Designing a minibinder against a SunI-like PH domain protein

A tryptophan, its broad indole ring projecting from a beta strand, is the most distinctive residue of the site considered here. Around it lie a cysteine, a methionine, several isoleucines and a few basic side chains. The target is the sublancin immunity protein SunI-like PH domain-containing protein from Halalkalibacterium halodurans, and its partner is a 93-residue minibinder. All structures and binding effects described here are computed by a model, with none measured by experiment.

Target sequence: MIQPNIQLLHDHIVIHWCMATIRIPVADIIEIVDLHNPTSHEKPVIRIGDPNGTKAYSCIRTKKADYLIYSNDQTWRTEVLSC

Starting binder sequence: GPSAARRRRYRVILAPAGQTPDPNNLSPSSISLEIEDAGSYKAALKEAARILLEALELDPDTEYYIFLVDESGKIIEKYRMKAGEIAKKLLKD

Predicted complex (target, then binder):
């Protein structure tokens, strides 16, 4: 099963998926939560990864958009929170 | 009534077109974006293209399918184009 590649590089989360690169500045992150609750829908929600076969996912909320990331690897999350 | 209060929701799905799915090793490779309160499907597609081009670094020579899907899961539109052509084809009036 192929999953997104997610790294913390300097001051950005860098995600590779679908031949695309997503760069999220850590400074733009409002919060990271385990569940996405789509109550407001005022911001775009970008889904990255395959929800089928993934046991875990995270939502990165930023000022511009929310990123819903389907990945079983959560090590990037620990690195971001320790900054 | 309730129809006046309803918000329309669309999903735009971006999937690389250069790979044929292997039945023995499927990789559902897509990025999707939900757009709400767009007024029309054409407005939703334009907004989604703008958001995706701002959020994603794409190789301009990589070809993608772009699907527009309504709340019921019905495919309204299907495009196939190089990433470098998305702005020209989807953001123009």
């Amino acid at each position: 099963m192929i999953q997104p590649n997610i790294q913390l590089l300097h001051d950005h989360i860098v995600i590779h998926w679908c031949m695309a690169t997503i760069r999220i500045p850590v400074a733009d992150i409002i919060e990271i939560v385990d569940l996405h609750n789509p109550t407001s829908h005022e911001k775009p929600v970008i889904r990255i990864g395959d929800p089928n076969g993934t046991k875990a996912y995270s939502c990165i909320r930023t000022k511009k958009a929310d990123y819903l990331i389907y990945s079983n690897d959560q090590t990037w999350r620990t690195e971001v929170l320790s900054c | 009534g309730p129809s006046a209060a309803r918000r329309r929701r669309y999903r735009v799905i971006l999937a690389p077109a250069g790979q044929t799915p292997d039945p023995n090793n499927l990789s559902p490779s897509s990025i999707s974006l939900e757009i709400e309160d767009a007024g029309s499907y054409k407005a939703a597609l334009k907004e989604a293209a703008r958001i995706l081009l701002e959020a994603l670094e794409l190789d301009p020579d990589t070809e993608y399918y772009i699907f527009l899907v309504d709340e019921s899961g019905k495919i309204i539109e299907k495009y196939r184009m190089k990433a470098g052509e998305i702005a020209k084809k989807l953001l123009k009036d």

In the starting model, the binder's second strand pairs with a target strand, binder S32 and E34 making backbone hydrogen bonds with target R47 and V45. Binder I31 rests against the tryptophan, W17, and its neighbor C18. Elsewhere, the loop after the binder's first helix runs along target residues M19 to R23. Each trial mutates the best design so far and is compared with it.

Trial 1 introduces S30->N/E34->Y, and computed binding goes down sharply. Beforehand, the backbone of binder loop residue S30 hydrogen bonds to target W17, while E34 pairs with target V45 and forms a salt bridge with R47. The mutant cannot be placed reliably on the target, so there are no new contacts to inspect. A bulky tyrosine may fit poorly beside the paired strands, but either mutation could be responsible. The starting design is retained.

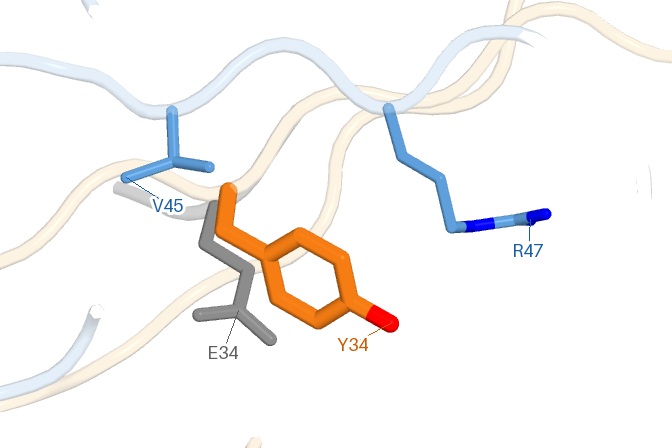
Binder mutation E34->Y beside target V45 and R47, with the old side chain in gray, the new one in orange and target residues in blue. In every panel, a dashed line is a polar contact in that particular model; the description keeps to bonds found in a majority of the models.

Trial 2 makes E57->D/L58->F in the loop after the first helix, leaving computed binding about the same. The shorter aspartate preserves the backbone hydrogen bond with target T21 and the salt bridge with R23, though it no longer packs against them. Phenylalanine covers target A20 as leucine does. Packing shifts elsewhere, with both gains and losses. Each replacement apparently keeps the chemistry that matters, and neither is adopted.

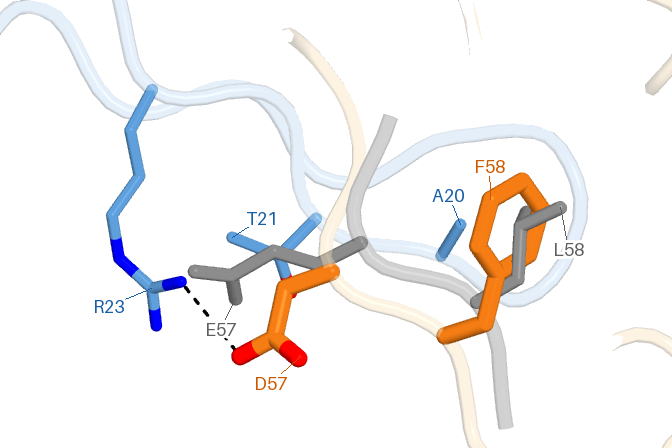
Binder mutations E57->D/L58->F with target A20, T21 and R23.

Trial 3, R11->H in the first strand, is computed to be neutral. The arginine has no persistent partner on the target, and the histidine only grazes target R47. This position seems too peripheral for the exchange to matter, and R11 stays.

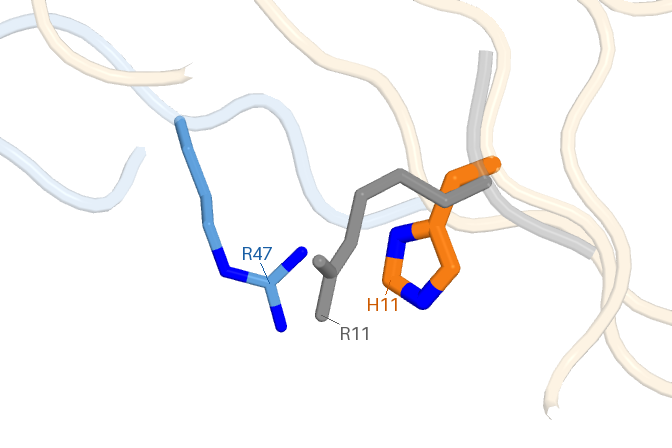
Binder mutation R11->H near target R47.

Trial 4 combines L33->V/I51->A, and expected affinity hardly changes. In the second strand, leucine lies against target P44, V45 and I46, whereas valine reaches only I46. In the first helix, alanine still meets target P44 as isoleucine does. Binder I35 now contacts P44 as well, and binder A55 meets target Y67, so neighbors may be making up for the smaller side chains. The pair is set aside.

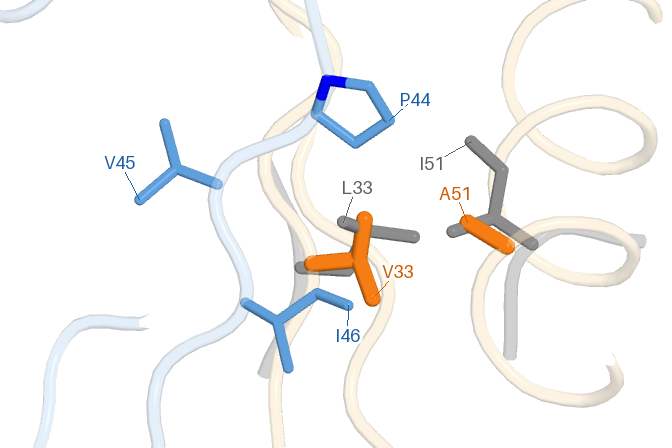
Binder mutations L33->V/I51->A with target P44, V45 and I46.

Trial 5 places D59->P in a loop and is predicted neither to stabilize nor to destabilize the complex. Aspartate makes no lasting contact, while the proline ring settles against target M19. Meanwhile, binder P28 loses its packing against target D50. The added nonpolar contact brings no net predicted benefit, and D59 is kept.

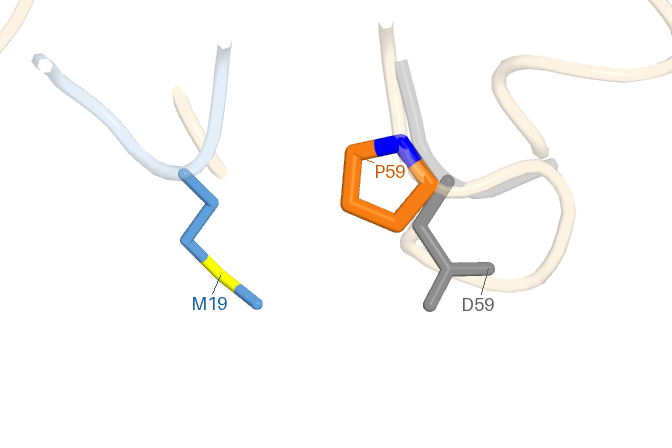
Binder mutation D59->P beside target M19.

Trial 6 tests A55->E in the first helix, with computed binding essentially unchanged. Alanine only skims the target, but glutamate packs against target I46, forms a salt bridge with K64 and hydrogen bonds to Y67. Binder L33, however, loses contact with target P44. A charged group must shed water to enter an interface, and that cost may cancel what the new bonds offer. The mutation is not carried forward.

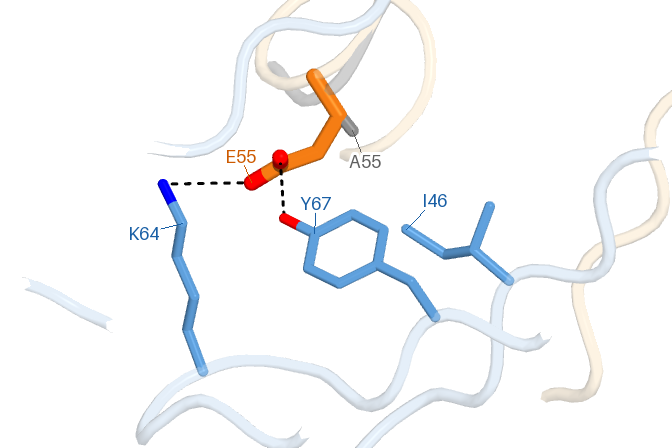
Binder mutation A55->E with target I46, K64 and Y67.

Trial 7, P16->D/E57->M, is predicted to destabilize the complex greatly. In the parent, P16 of the first strand lies against target C18 and M19, and E57 engages target T21 and R23. The mutant has no dependable bound structure. Placing a carboxylate against nonpolar, sulfur-containing side chains is plausibly costly, and methionine cannot offer R23 a salt bridge. The two effects cannot be separated here, and both mutations are discarded.

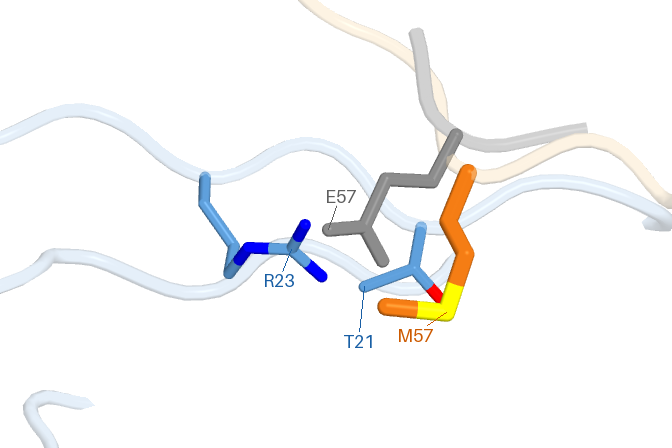
Binder mutation E57->M with target T21 and R23.

Trial 8 reverses a charge in the second strand with E36->K, and computed binding holds level. Glutamate hydrogen bonds to target H41 and packs against it, whereas lysine merely brushes target H41, K43 and V45. Giving up this interaction at no evident cost suggests that it contributes little. The starting design remains the best so far.

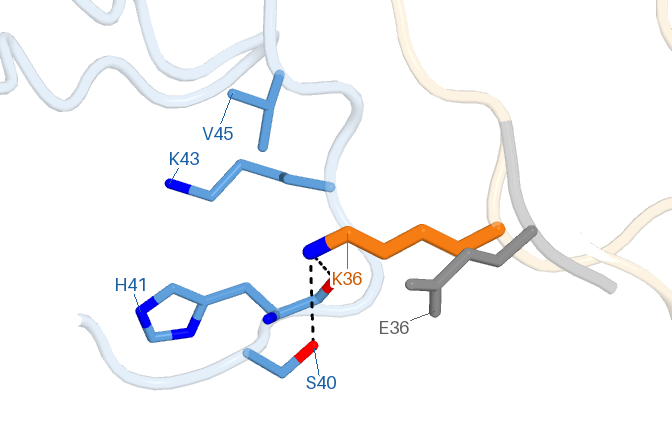
Binder mutation E36->K with target S40, H41, K43 and V45.

Trial 9 makes P28->G in the loop before the second strand, and computed binding goes up. Proline packs against target D50, while glycine has only glancing contact with D50 and W17. The contacts alone do not explain the gain. Proline restricts the backbone and glycine frees it, so one possibility is that the loop now settles more comfortably against the target. This variant becomes the best design so far.

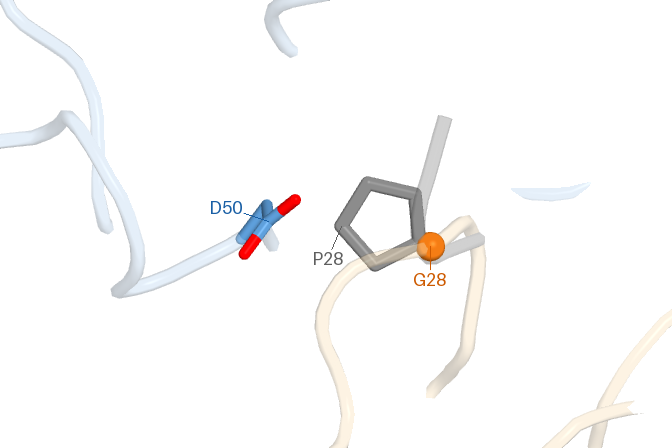
Binder mutation P28->G beside target D50.

Trial 10 adds S29->Y/I35->F, and the result is expected to be a stronger binder. In the loop, serine scarcely reaches target W17 and C18, but tyrosine packs against both and against target I2. In the second strand, isoleucine has no stable contact, while phenylalanine rests on target P44. Binder E36 also picks up a hydrogen bond to target H41. Aromatic rings offer broad faces that suit tryptophan and proline, which probably explains the gain, although neither mutation is tested alone. Both join G28 in the best design so far.

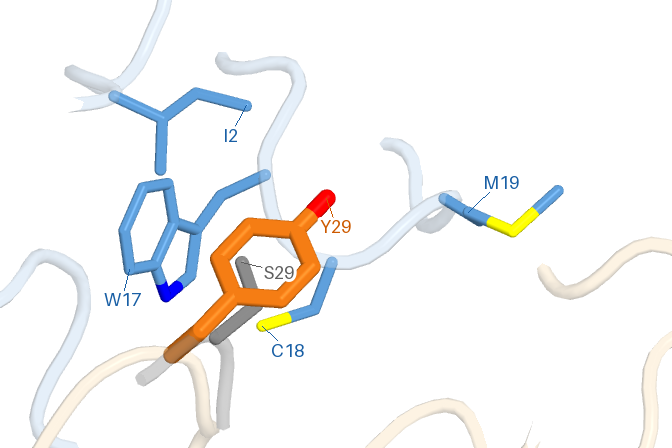
Binder mutation S29->Y with target I2, W17, C18 and M19.

Trial 11 applies E34->D/A55->H to that design, with no appreciable effect on predicted affinity. In this background E34 pairs with target V45 but lacks its earlier salt bridge to R47. Aspartate keeps the pairing and restores the bridge, while histidine packs against target I46, A65 and Y67, where alanine makes little contact. However, binder S30 and S32 lose side-chain hydrogen bonds to R47, binder R11 comes close to that like charge, and binder F35 leaves target P44. Gains and losses appear to balance, and the pair is not kept.

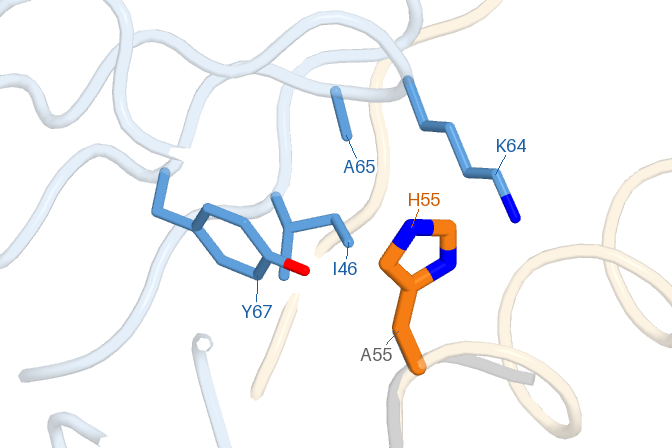
Binder mutation A55->H with target I46, K64, A65 and Y67.

Trial 12, E36->S, is computed to be neither favorable nor unfavorable. Serine hydrogen bonds to the backbone of target H41, replacing the hydrogen bond and packing of glutamate. Binder R9 also bonds to that backbone, and the backbone of binder S30 to target R47, but F35 again loses target P44. This looks like an exchange of comparable interactions, and E36 stays.

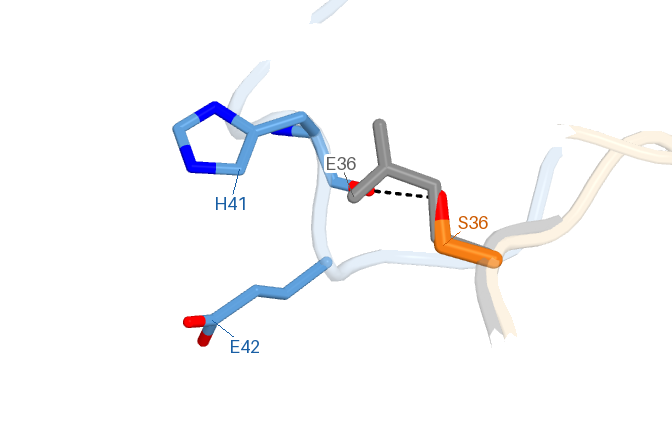
Binder mutation E36->S with target H41 and E42.

Trial 13 introduces L56->P just after the first helix and is expected to reduce affinity severely. Leucine packs against target I22, and with proline no trustworthy binding arrangement emerges. Here the loss can be assigned to a single mutation. Proline has less nonpolar reach, lacks an amide hydrogen and constrains the chain, so it may both give up the I22 contact and distort the neighboring backbone bond between binder E57 and target T21. L56 is retained.

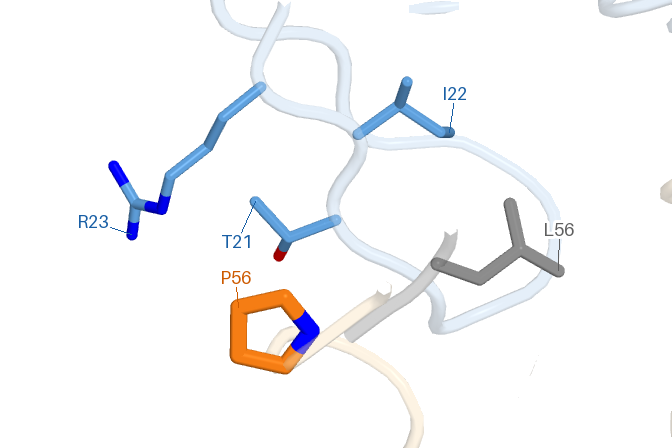
Binder mutation L56->P, laid onto the earlier design's pose, with target T21, I22 and R23.

Trial 14 tests E36->V, and computed binding stays about where it is. Valine gives up the contacts with target H41 and packs against target E42, which also gains a salbridge with binder R7. Position 36 evidently accepts a nonpolar side chain as readily as a polar one. The best design so far is unchanged.

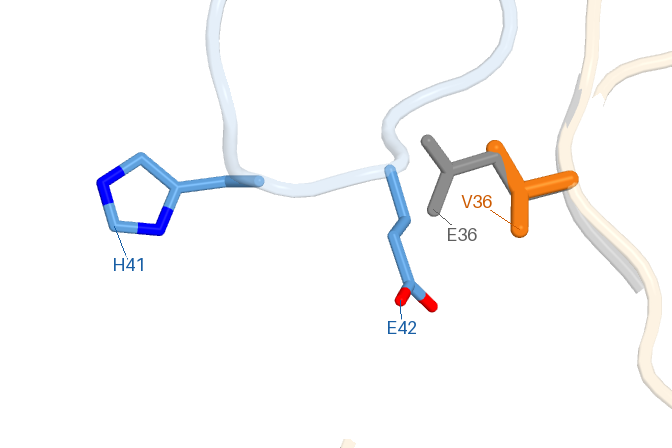
Binder mutation E36->V with target H41 and E42.

Trial 15 removes a charge through E57->Q, giving a binder of similar expected strength. Glutamine keeps the backbone bond and packing with target T21, and a hydrogen bond to target R23 replaces the salt bridge and packing there. Binder E36 loses its hydrogen bond to target H41. The negative charge at position 57 therefore seems dispensable, and its removal alone is unlikely to explain trial 7. E57 remains in place.

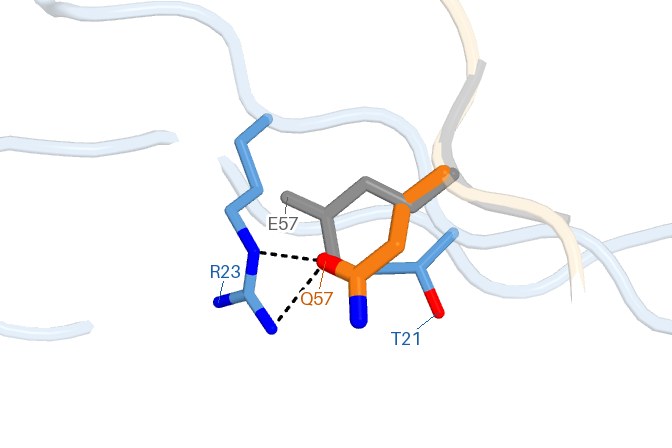
Binder mutation E57->Q with target T21 and R23.

Trial 16 makes E54->D/T62->V, and the predicted stability of the complex is much the same. In the first helix, either acid forms a salt bridge with target K64. In the following loop, valine lies against target M19 just as the similarly shaped threonine does. The hydrogen bond from binder E36 to target H41 drops out, but both mutated positions appear to do their former jobs. Neither mutation is adopted.

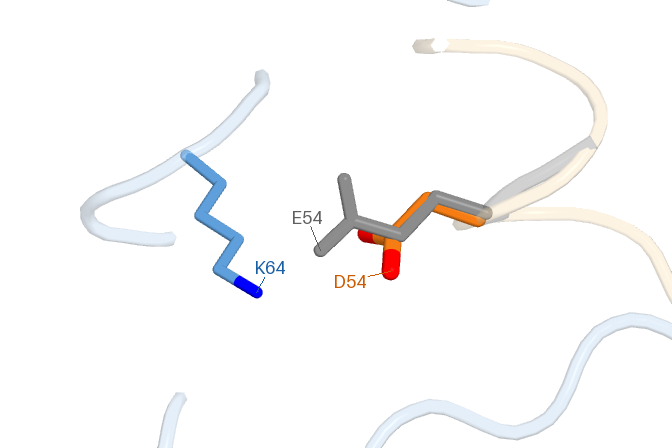
Binder mutation E54->D beside target K64.

Trial 17 pairs S30->T/E34->L and is computed to be neutral. Threonine preserves serine's hydrogen bonds to target W17 and R47 and adds a backbone bond to R47. Leucine keeps the pairing with target V45, which requires only main-chain atoms. Binder S32 trades its side-chain hydrogen bond to R47 for packing, and binder E36 loses its bond to target H41. Position 34 thus needs no charge in this background, hinting that trial 1 reflects something particular to tyrosine or asparagine. The pair is not carried forward.

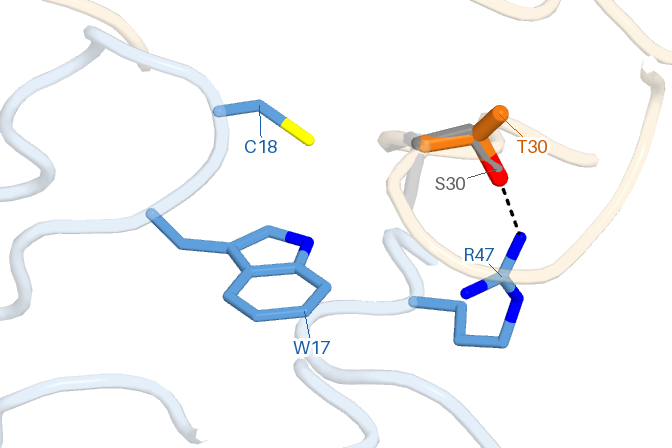
Binder mutation S30->T with target W17, C18 and R47.

Trial 18, E36->R, is expected neither to enhance nor to reduce affinity. Arginine packs against target H41 as glutamate does and hydrogen bonds to its backbone, while binder S30 and S32 adjust their contacts with target R47. Lysine, serine, valine and arginine all behave much like glutamate here, suggesting that this position has little side-chain preference. E36 is kept.

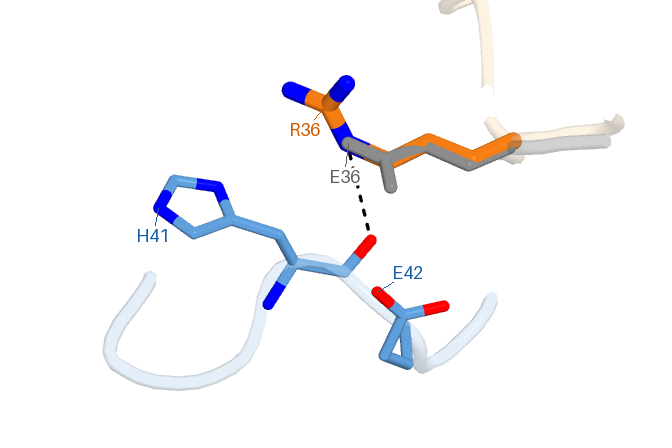
Binder mutation E36->R with target H41 and E42.

The best design overall is that of trial 10, carrying P28->G/S29->Y/I35->F. Its interface is modelled with confidence, and it is expected to be a much stronger binder than the starting design.

Final binder sequence: GPSAARRRRYRVILAPAGQTPDPNNLSGYSISLEFEDAGSYKAALKEAARILLEALELDPDTEYYIFLVDESGKIIEKYRMKAGEIAKKLLKD

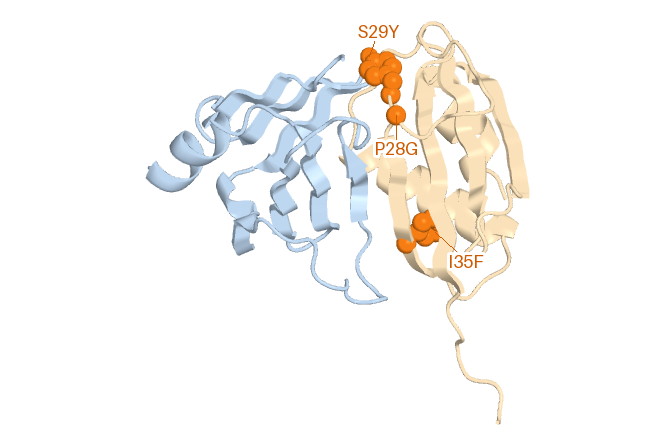
The whole final complex, with the target in pale blue, the binder in pale orange and the side chains that differ from the start as orange spheres.

The predictions favor a binder that pairs its backbone with the target's strands and surrounds that pairing with nonpolar packing. Binder positions 32, 34 and 57 supply the backbone bonds to target R47, V45 and T21. Position 34 accepts either acid or leucine, and position 57 either acid or glutamine. Near target W17 and C18, the favored binder residues are a flexible glycine at 28, a small hydroxyl side chain at 30 and the existing isoleucine at 31. Aromatic rings at binder positions 29 and 35 are favored as a pair, covering target W17 and P44. Binder L56 against target I22, and binder P16 against target C18 and M19, are worth preserving.

The predictions offer no reward for varying binder position 36 or enlarging position 55, and additional salt bridges need not improve computed binding. They argue strongly against proline at binder position 56, and against the combinations S30->N/E34->Y and P16->D/E57->M, in which the responsible mutation remains unresolved.